The target is a bacterial flavodoxin-like domain-containing protein.

Target sequence: MRMIVVFYSFEGNTKLIAESIAEAIDADILELKPKKEMKSKGFMKYVWGGKAAMMKTKPELLAFENNPQDYDVLFIGTPVWAWTYTPPLNTFLSTCSLSNKKIALFCCHGGGKGKIFEKMQKALEGNQILGEIDFRDPLKKNTDTNIQRAKEWAKDITKTI

Starting minibinder: QTFKEKVAELMKELGLEDKSDRVEEIFAKYSDAELESAAKELAGGGEPNKDEVEIIIKGVLSM

In silico complex, binder last:
Amino acid sequence: MRMIVVFYSFEGNTKLIAESIAEAIDADILELKPKKEMKSKGFMKYVWGGKAAMMKTKPELLAFENNPQDYDVLFIGTPVWAWTYTPPLNTFLSTCSLSNKKIALFCCHGGGKGKIFEKMQKALEGNQILGEIDFRDPLKKNTDTNIQRAKEWAKDITKTI
Amino acid sequence: QTFKEKVAELMKELGLEDKSDRVEEIFAKYSDAELESAAKELAGGGEPNKDEVEIIIKGVLSM
Repeated sequence: MRMIVVFYSFEGNTKLIAESIAEAIDADILELKPKKEMKSKGFMKYVWGGKAAMMKTKPELLAFENNPQDYDVLFIGTPVWAWTYTPPLNTFLSTCSLSNKKIALFCCHGGGKGKIFEKMQKALEGNQILGEIDFRDPLKKNTDTNIQRAKEWAKDITKTI
Repeated sequence: QTFKEKVAELMKELGLEDKSDRVEEIFAKYSDAELESAAKELAGGGEPNKDEVEIIIKGVLSM
């Protein structure tokens, strides 16, 4: 079975987790990159990130090096903004017609995941959701433990297929 | 009414007082001038309304 980790990362938290997963299960990796990244310094990140996520904007993404449709298993990851997934992930989920795939979900947050996984599952109807896991500030808190937790979770997910 | 006072008042109205420590933790990283400037920018140069204050509360509590 071909496996890929698809993710967006703003400050590197989700990238750390995505890279750990891909290494643990020998999966390909695809970082979603908006053509215009949000430039928010300091407190403005909470303001503009929250607003963009709540408005459900769909930024244009750079071309993909790998086609997600070619894979059987997808690990999909995002930061949590305003208790939902980020605008680059919104573009991906709304334009990539995934069906009959096996999908595992992960997210990174500072204060809580809210209902992000229910929202992602709704956007991914027609696919089998294998599991979900969240991480709090993994670059700053319990980094080694969270790396191992991500790797073990990913291996456990691959045992279910 | 200051931006922080608007946040505290709206958190009471929304039943989020138990999360005030998280908001205070994040606000402590920035000057009052930075917080007021950000709220004013969201509001288009004026005073933020309740919906705009709520956007900031949700961003702070999740991100």

Every structure and binding outcome here comes from computation, and none has been measured in an experiment.

## Step 1: Two rings and a serine

Binder Phe27 and Tyr30 touch target Phe43, while binder Ser62 hydrogen-bonds to the target backbone at Ala82, Gly110 and Gly111. What happens with Phe27Leu, Tyr30Phe and Ser62Leu?

Result: A large predicted loss, leaving the starting design as the current lead. The variant cannot be placed reliably on the target. Losing the serine hydroxyl may matter, but no substitution is isolated.

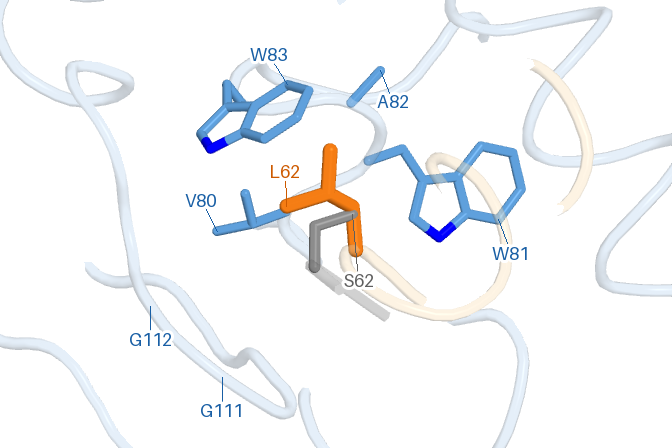
Ser62Leu near target Ala82, Trp83 and Gly111, with the old side chain gray, the new one orange and target residues blue. The close-ups each come from a single predicted structure, whose polar contacts are dashed; the text goes by what most predictions agree on, which may be fewer bonds.

## Step 2: Position 38

Binder Ala38, in helix 3, rests against target Phe43 and Met44. How does Ala38Lys fare?

Result: It brings a predicted loss. Lysine keeps those neighbors, but binder Val60 loses target Phe43, and binder Tyr30 loses target Tyr46. A long, charged side chain probably suits this greasy patch poorly.

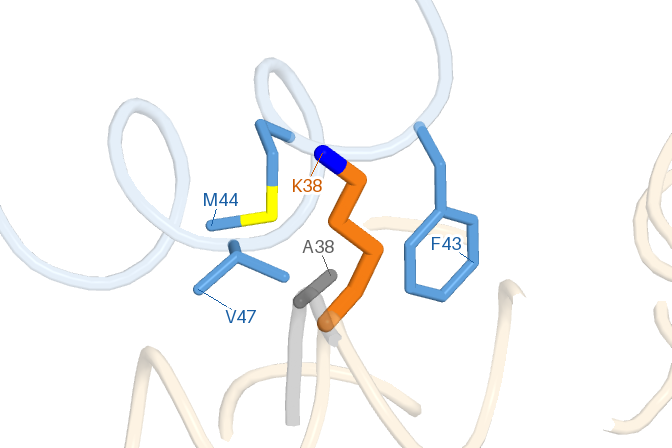
Ala38Lys beside target Phe43, Met44 and Val47.

## Step 3: Helices 3 and 4

Binder Ile55 touches target Lys51 and Met54, binder Lys58 touches target Met54, Ala82 and Trp83, and binder Ala33 has no steady target partner. What do Ala33Glu, Ile55Tyr and Lys58Arg do?

Result: A predicted gain makes this the current lead. Tyr55 and Arg58 keep the same partners, and Glu33 stays unengaged. Binder Phe3 now reaches target Phe43, and binder Glu54 reaches target Met54. The broader side chains may fit more snugly, though none can be credited alone.

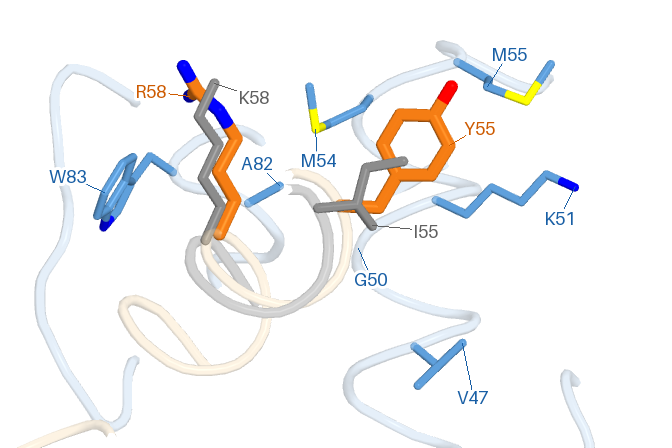
Ile55Tyr and Lys58Arg with target Lys51, Met54, Ala82 and Trp83.

## Step 4: Position 16

Leu16, in a binder loop, leans on target Trp83. What follows from Leu16Lys?

Result: The outcome is a predicted loss. Lysine still touches Trp83, so the contacts offer no explanation, though the ring may prefer a nonpolar neighbor.

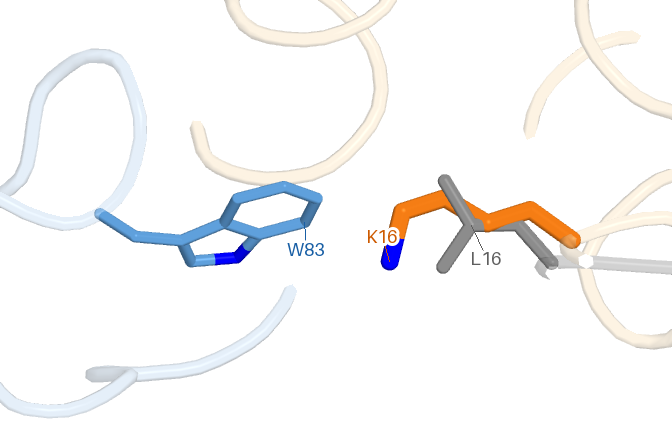
Leu16Lys next to target Trp83.

## Step 5: Helix 2 and the C-terminal end

Binder Ile26 meets target Tyr46, and binder Arg58 spans target Met54, Ala82 and Trp83. The binder's terminal Met63 lies against target Lys45, Tyr46, Gly49 and Trp81. What about Ile26Leu, Arg58Trp and Met63Phe?

Result: Together they cause a large predicted loss. Leu26 keeps its partner, but Trp58 loses target Ala82 and Phe63 loses target Gly49. Binder Ser62 also gives up its backbone hydrogen bonds to target Gly110 and Gly111, suggesting that the rigid rings displace the binder's tail.

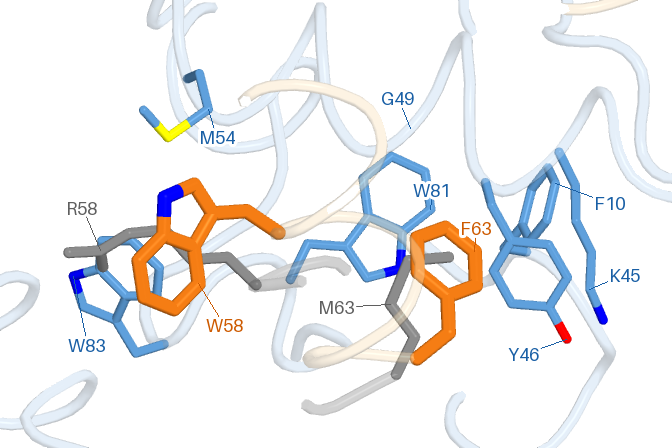
Met63Phe and Arg58Trp among target Tyr46, Met54, Trp81 and Trp83.

## Step 6: Helices 2 and 3

Binder Ile26 contacts target Tyr46, while binder Glu41 and Leu42 share Trp48 on the same target helix. How do Ile26Tyr, Glu41Ile and Leu42Tyr perform?

Result: The predicted loss is large, and no dependable binding arrangement emerges. The tyrosines might crowd the target helix, but there are no contacts to confirm this.

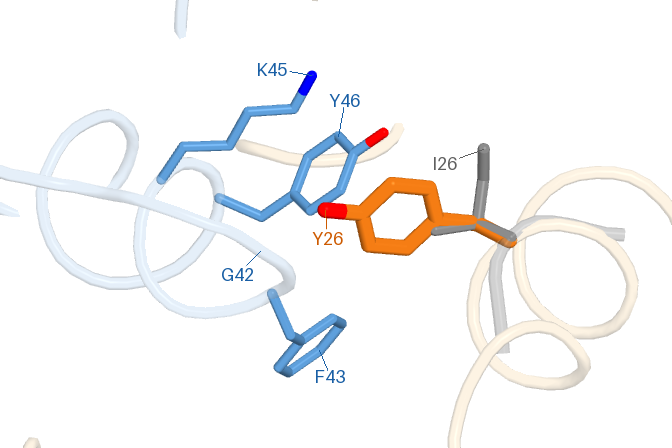
Ile26Tyr near target Phe43, Lys45 and Tyr46, with the variant laid onto the earlier design's pose.

## Step 7: Position 42

Binder Leu42 nestles against target Val47, Trp48 and Lys51. What does Leu42His do by itself?

Result: It produces a large predicted loss. Histidine retains only Val47, and new contacts elsewhere, including a salt bridge from binder Glu25 to target Lys141, do not compensate. Leucine's nonpolar, branched shape likely fits here better than a flat polar ring.

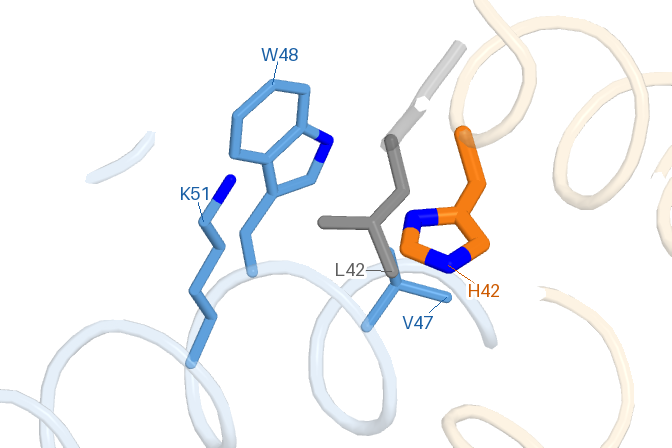
Leu42His with target Val47, Trp48 and Lys51.

## Step 8: Position 41

Binder Glu41 lies along target Met44 and Trp48. What is the effect of Glu41Trp?

Result: A large predicted loss follows. Tryptophan touches target Met44 and Val47, but neither it nor binder Leu42 now reaches target Trp48. Its bulk probably disturbs the fit between the helices.

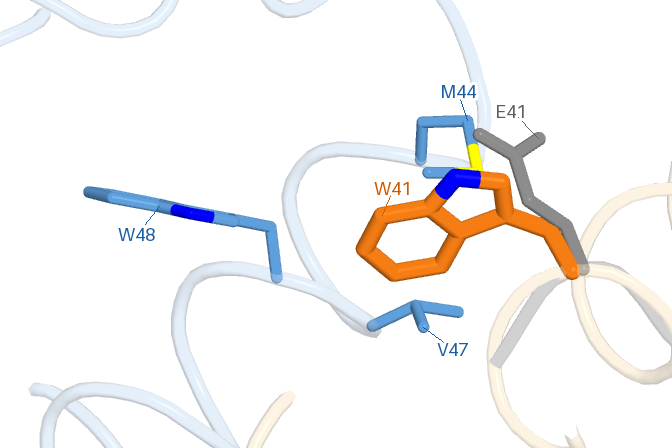
Glu41Trp beside target Met44, Val47 and Trp48.

## Step 9: The C-terminal end

Binder Arg58 and Ser62 touch target Ala82 and Trp83, and the backbones of binder Ser62 and Met63 hydrogen-bond to target Gly110. Where do Arg58Trp, Ser62Met and Met63Ile take the design?

Result: They lead to a large predicted loss. Trp58 keeps arginine's partners, but Met62 contacts only target Trp81, and Ile63 merely grazes the target. The hydrogen bonds from positions 62 and 63 vanish, which plausibly loosens the tail.

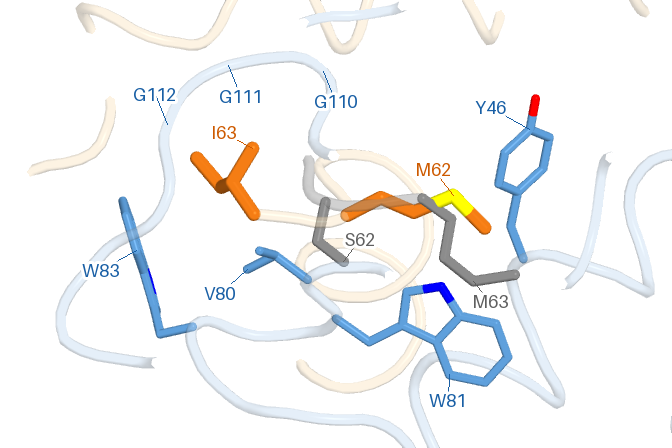
Met63Ile and Ser62Met near target Trp81, Trp83 and Gly110, with the old binder laid onto the new pose.

## Step 10: Around target Trp83

Binder Leu16, Arg58 and Ser62 all border target Trp83. What comes of Leu16Thr, Arg58Ile and Ser62Trp?

Result: The combination is a large predicted loss. Ile58 and Trp62 still touch Trp83, but binder Thr16 and Leu61 do not, and the tail's hydrogen bonds disappear. Position 62 may lack room for tryptophan, although the other substitutions could contribute.

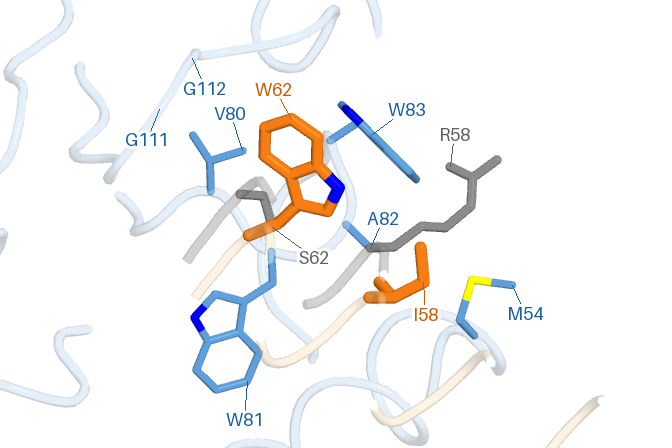
Ser62Trp and Arg58Ile with target Met54, Ala82, Trp83 and Gly111.

## Step 11: Along helix 4

Binder Glu54 touches target Met54, binder Val60 sits against target Phe43 and Tyr46, and binder Ser62 bonds to the target backbone. How do Glu54Leu, Val60Ala and Ser62Asn turn out?

Result: No trustworthy placement is found, and the predicted loss is large. Alanine could leave a hollow beside the target rings, or asparagine could miss serine's bonding geometry. This step cannot separate the possibilities.

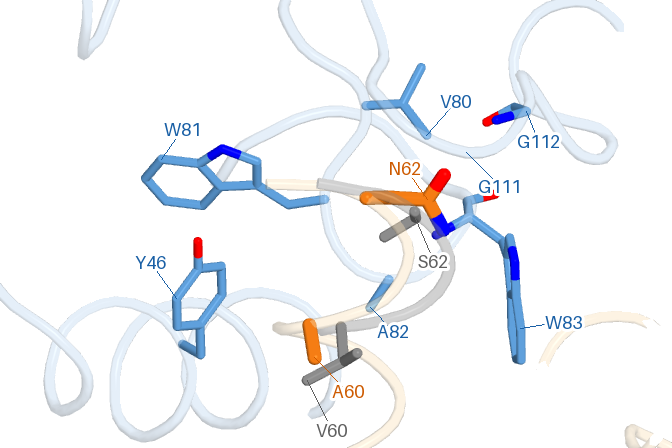
Ser62Asn and Val60Ala near target Tyr46, Ala82 and Trp83.

## Step 12: Position 55

Binder Tyr55 covers target Lys51 and Met54. What happens when Tyr55Glu puts a negative charge near that lysine?

Result: There is a large predicted loss. Glutamate only brushes Lys51, with no salt bridge, and binder positions 54, 55 and 58 all lose target Met54. Nonpolar surface appears to matter more here than an opposite charge.

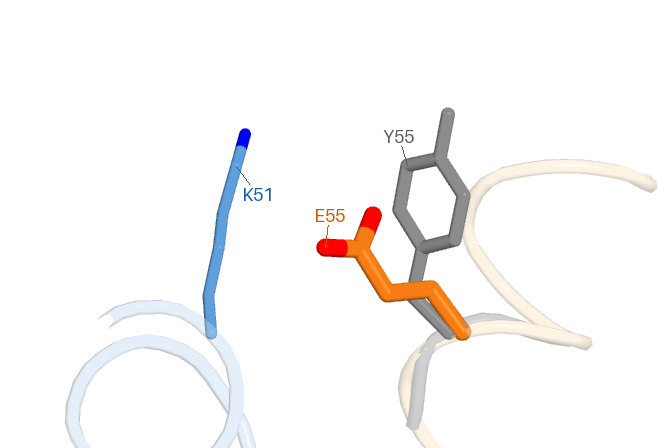
Tyr55Glu beside target Lys51, with the old binder laid onto the new pose.

## Step 13: Positions 26, 30 and 54

Binder Ile26 and Tyr30 share target Tyr46, and binder Glu54 meets target Met54. What do Ile26Trp, Tyr30Leu and Glu54Leu bring?

Result: A large predicted loss, with the binder's placement left uncertain. Reshaping the surface facing target Tyr46 may be responsible, but the cause is unresolved.

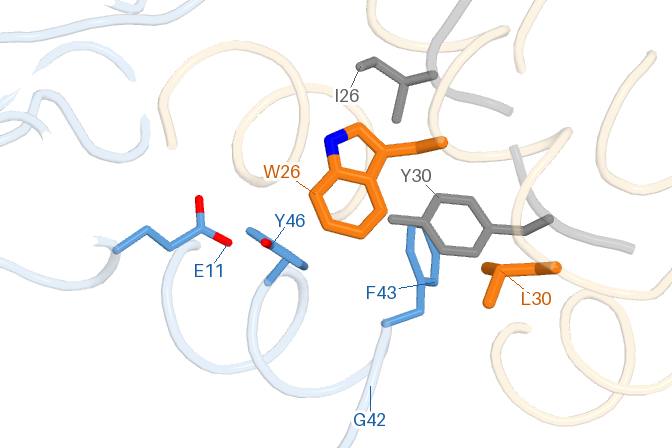
Tyr30Leu and Ile26Trp near target Gly42, Phe43 and Tyr46.

## Step 14: Position 61

Binder Leu61 rests on target Trp83. How does Leu61Asp compare?

Result: It gives a large predicted loss, even though aspartate keeps the contact and adds a hydrogen bond to Trp83. Stripping water from a charged group may cost more than that bond returns.

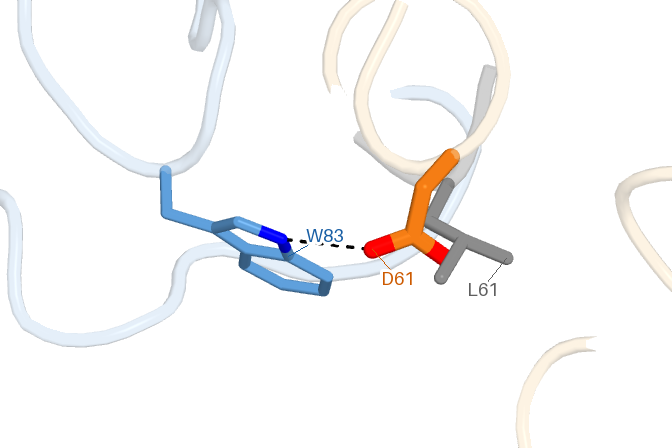
Leu61Asp against target Trp83.

## Step 15: Position 59

Binder Gly59, in helix 4, only skims target Tyr46 and Gly50. What does Gly59Gln change?

Result: This is a predicted gain, and the variant becomes the current lead. Glutamine contacts target Tyr46, Gly49, Gly50 and Trp81 and hydrogen-bonds to the backbone of target Ala82. Binder Leu61 adds a backbone hydrogen bond with target Gly112. The new side chain seems to fill vacant space while finding a partner for its polar tip, and replacing glycine may also steady the helix.

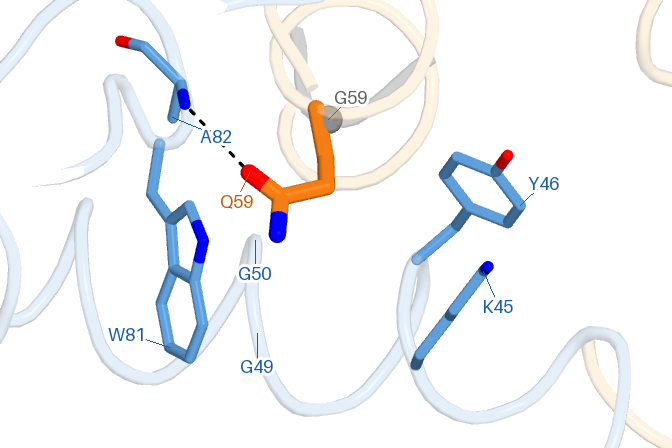
Gly59Gln among target Tyr46, Gly49, Gly50, Trp81 and Ala82.

## Step 16: Helix 2 and its loop

Binder Phe27 touches target Phe43, while binder Lys29 and Ser31 make no lasting target contact. How do Phe27Leu, Lys29Glu and Ser31Pro fare?

Result: The prediction is essentially unchanged, so the current lead stays. Leu27 still meets target Phe43, and binder Glu34 now joins it. Leucine appears adequate here, which makes it a less likely culprit in step 1.

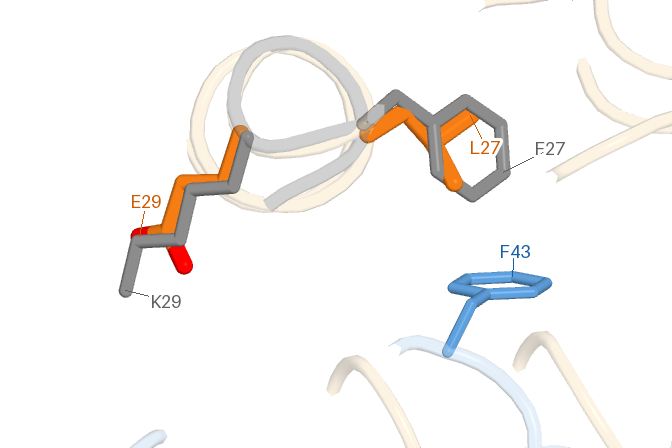
Phe27Leu and Lys29Glu, shown with target Phe43.

## Step 17: Position 30

Binder Tyr30 lies across target Gly42, Phe43 and Tyr46. What does Tyr30Glu do?

Result: The design takes a large predicted loss. Glutamate touches Phe43 and hydrogen-bonds to its backbone, but loses Gly42 and Tyr46. That bond probably cannot replace the ring's broad coverage.

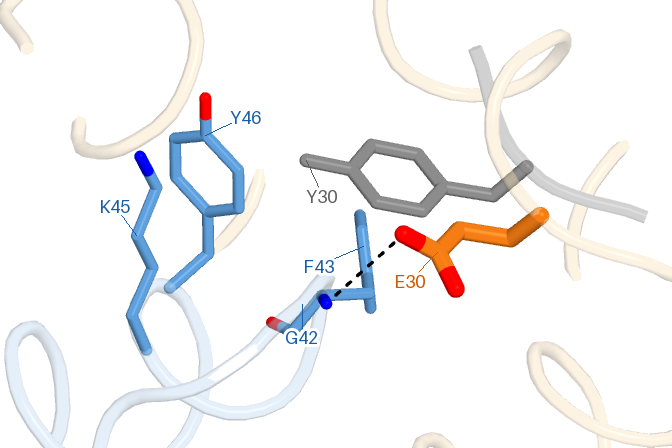
Tyr30Glu beside target Gly42, Phe43 and Tyr46.

## What the predictions favor

The best design overall comes from step 15 and carries Ala33Glu, Ile55Tyr, Lys58Arg and Gly59Gln.

Final sequence: QTFKEKVAELMKELGLEDKSDRVEEIFAKYSDEELESAAKELAGGGEPNKDEVEYIIRQVLSM

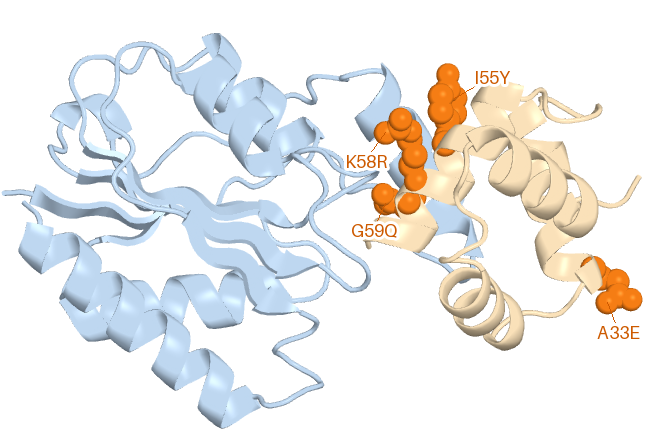
The final complex, with the target pale blue, the binder pale orange and side chains that differ from the start as orange spheres.

Along the target helix from Phe43 to Met54, the predictions favor close, mostly nonpolar coverage. The binder supplies it with tyrosines at 30 and 55, a small Ala38, phenylalanine or leucine at 27, and aliphatic Ile26, Leu42, Ile56 and Val60.

Around target Trp81, Ala82 and Trp83, they favor binder leucines at 16 and 61, a long side chain such as arginine at 58, and a glutamine at 59 that both fills space and hydrogen-bonds. Binder residues 61 to 63 pair with the target backbone at Gly110 to Gly112. A small Ser62 and flexible Met63 look worth keeping, although neither is tested alone.

The predictions argue against lysine at binder positions 16 and 38, acidic residues at 30, 55 and 61, tryptophan in place of Glu41, and histidine at 42. New hydrogen bonds look most useful when they leave the surrounding nonpolar packing intact.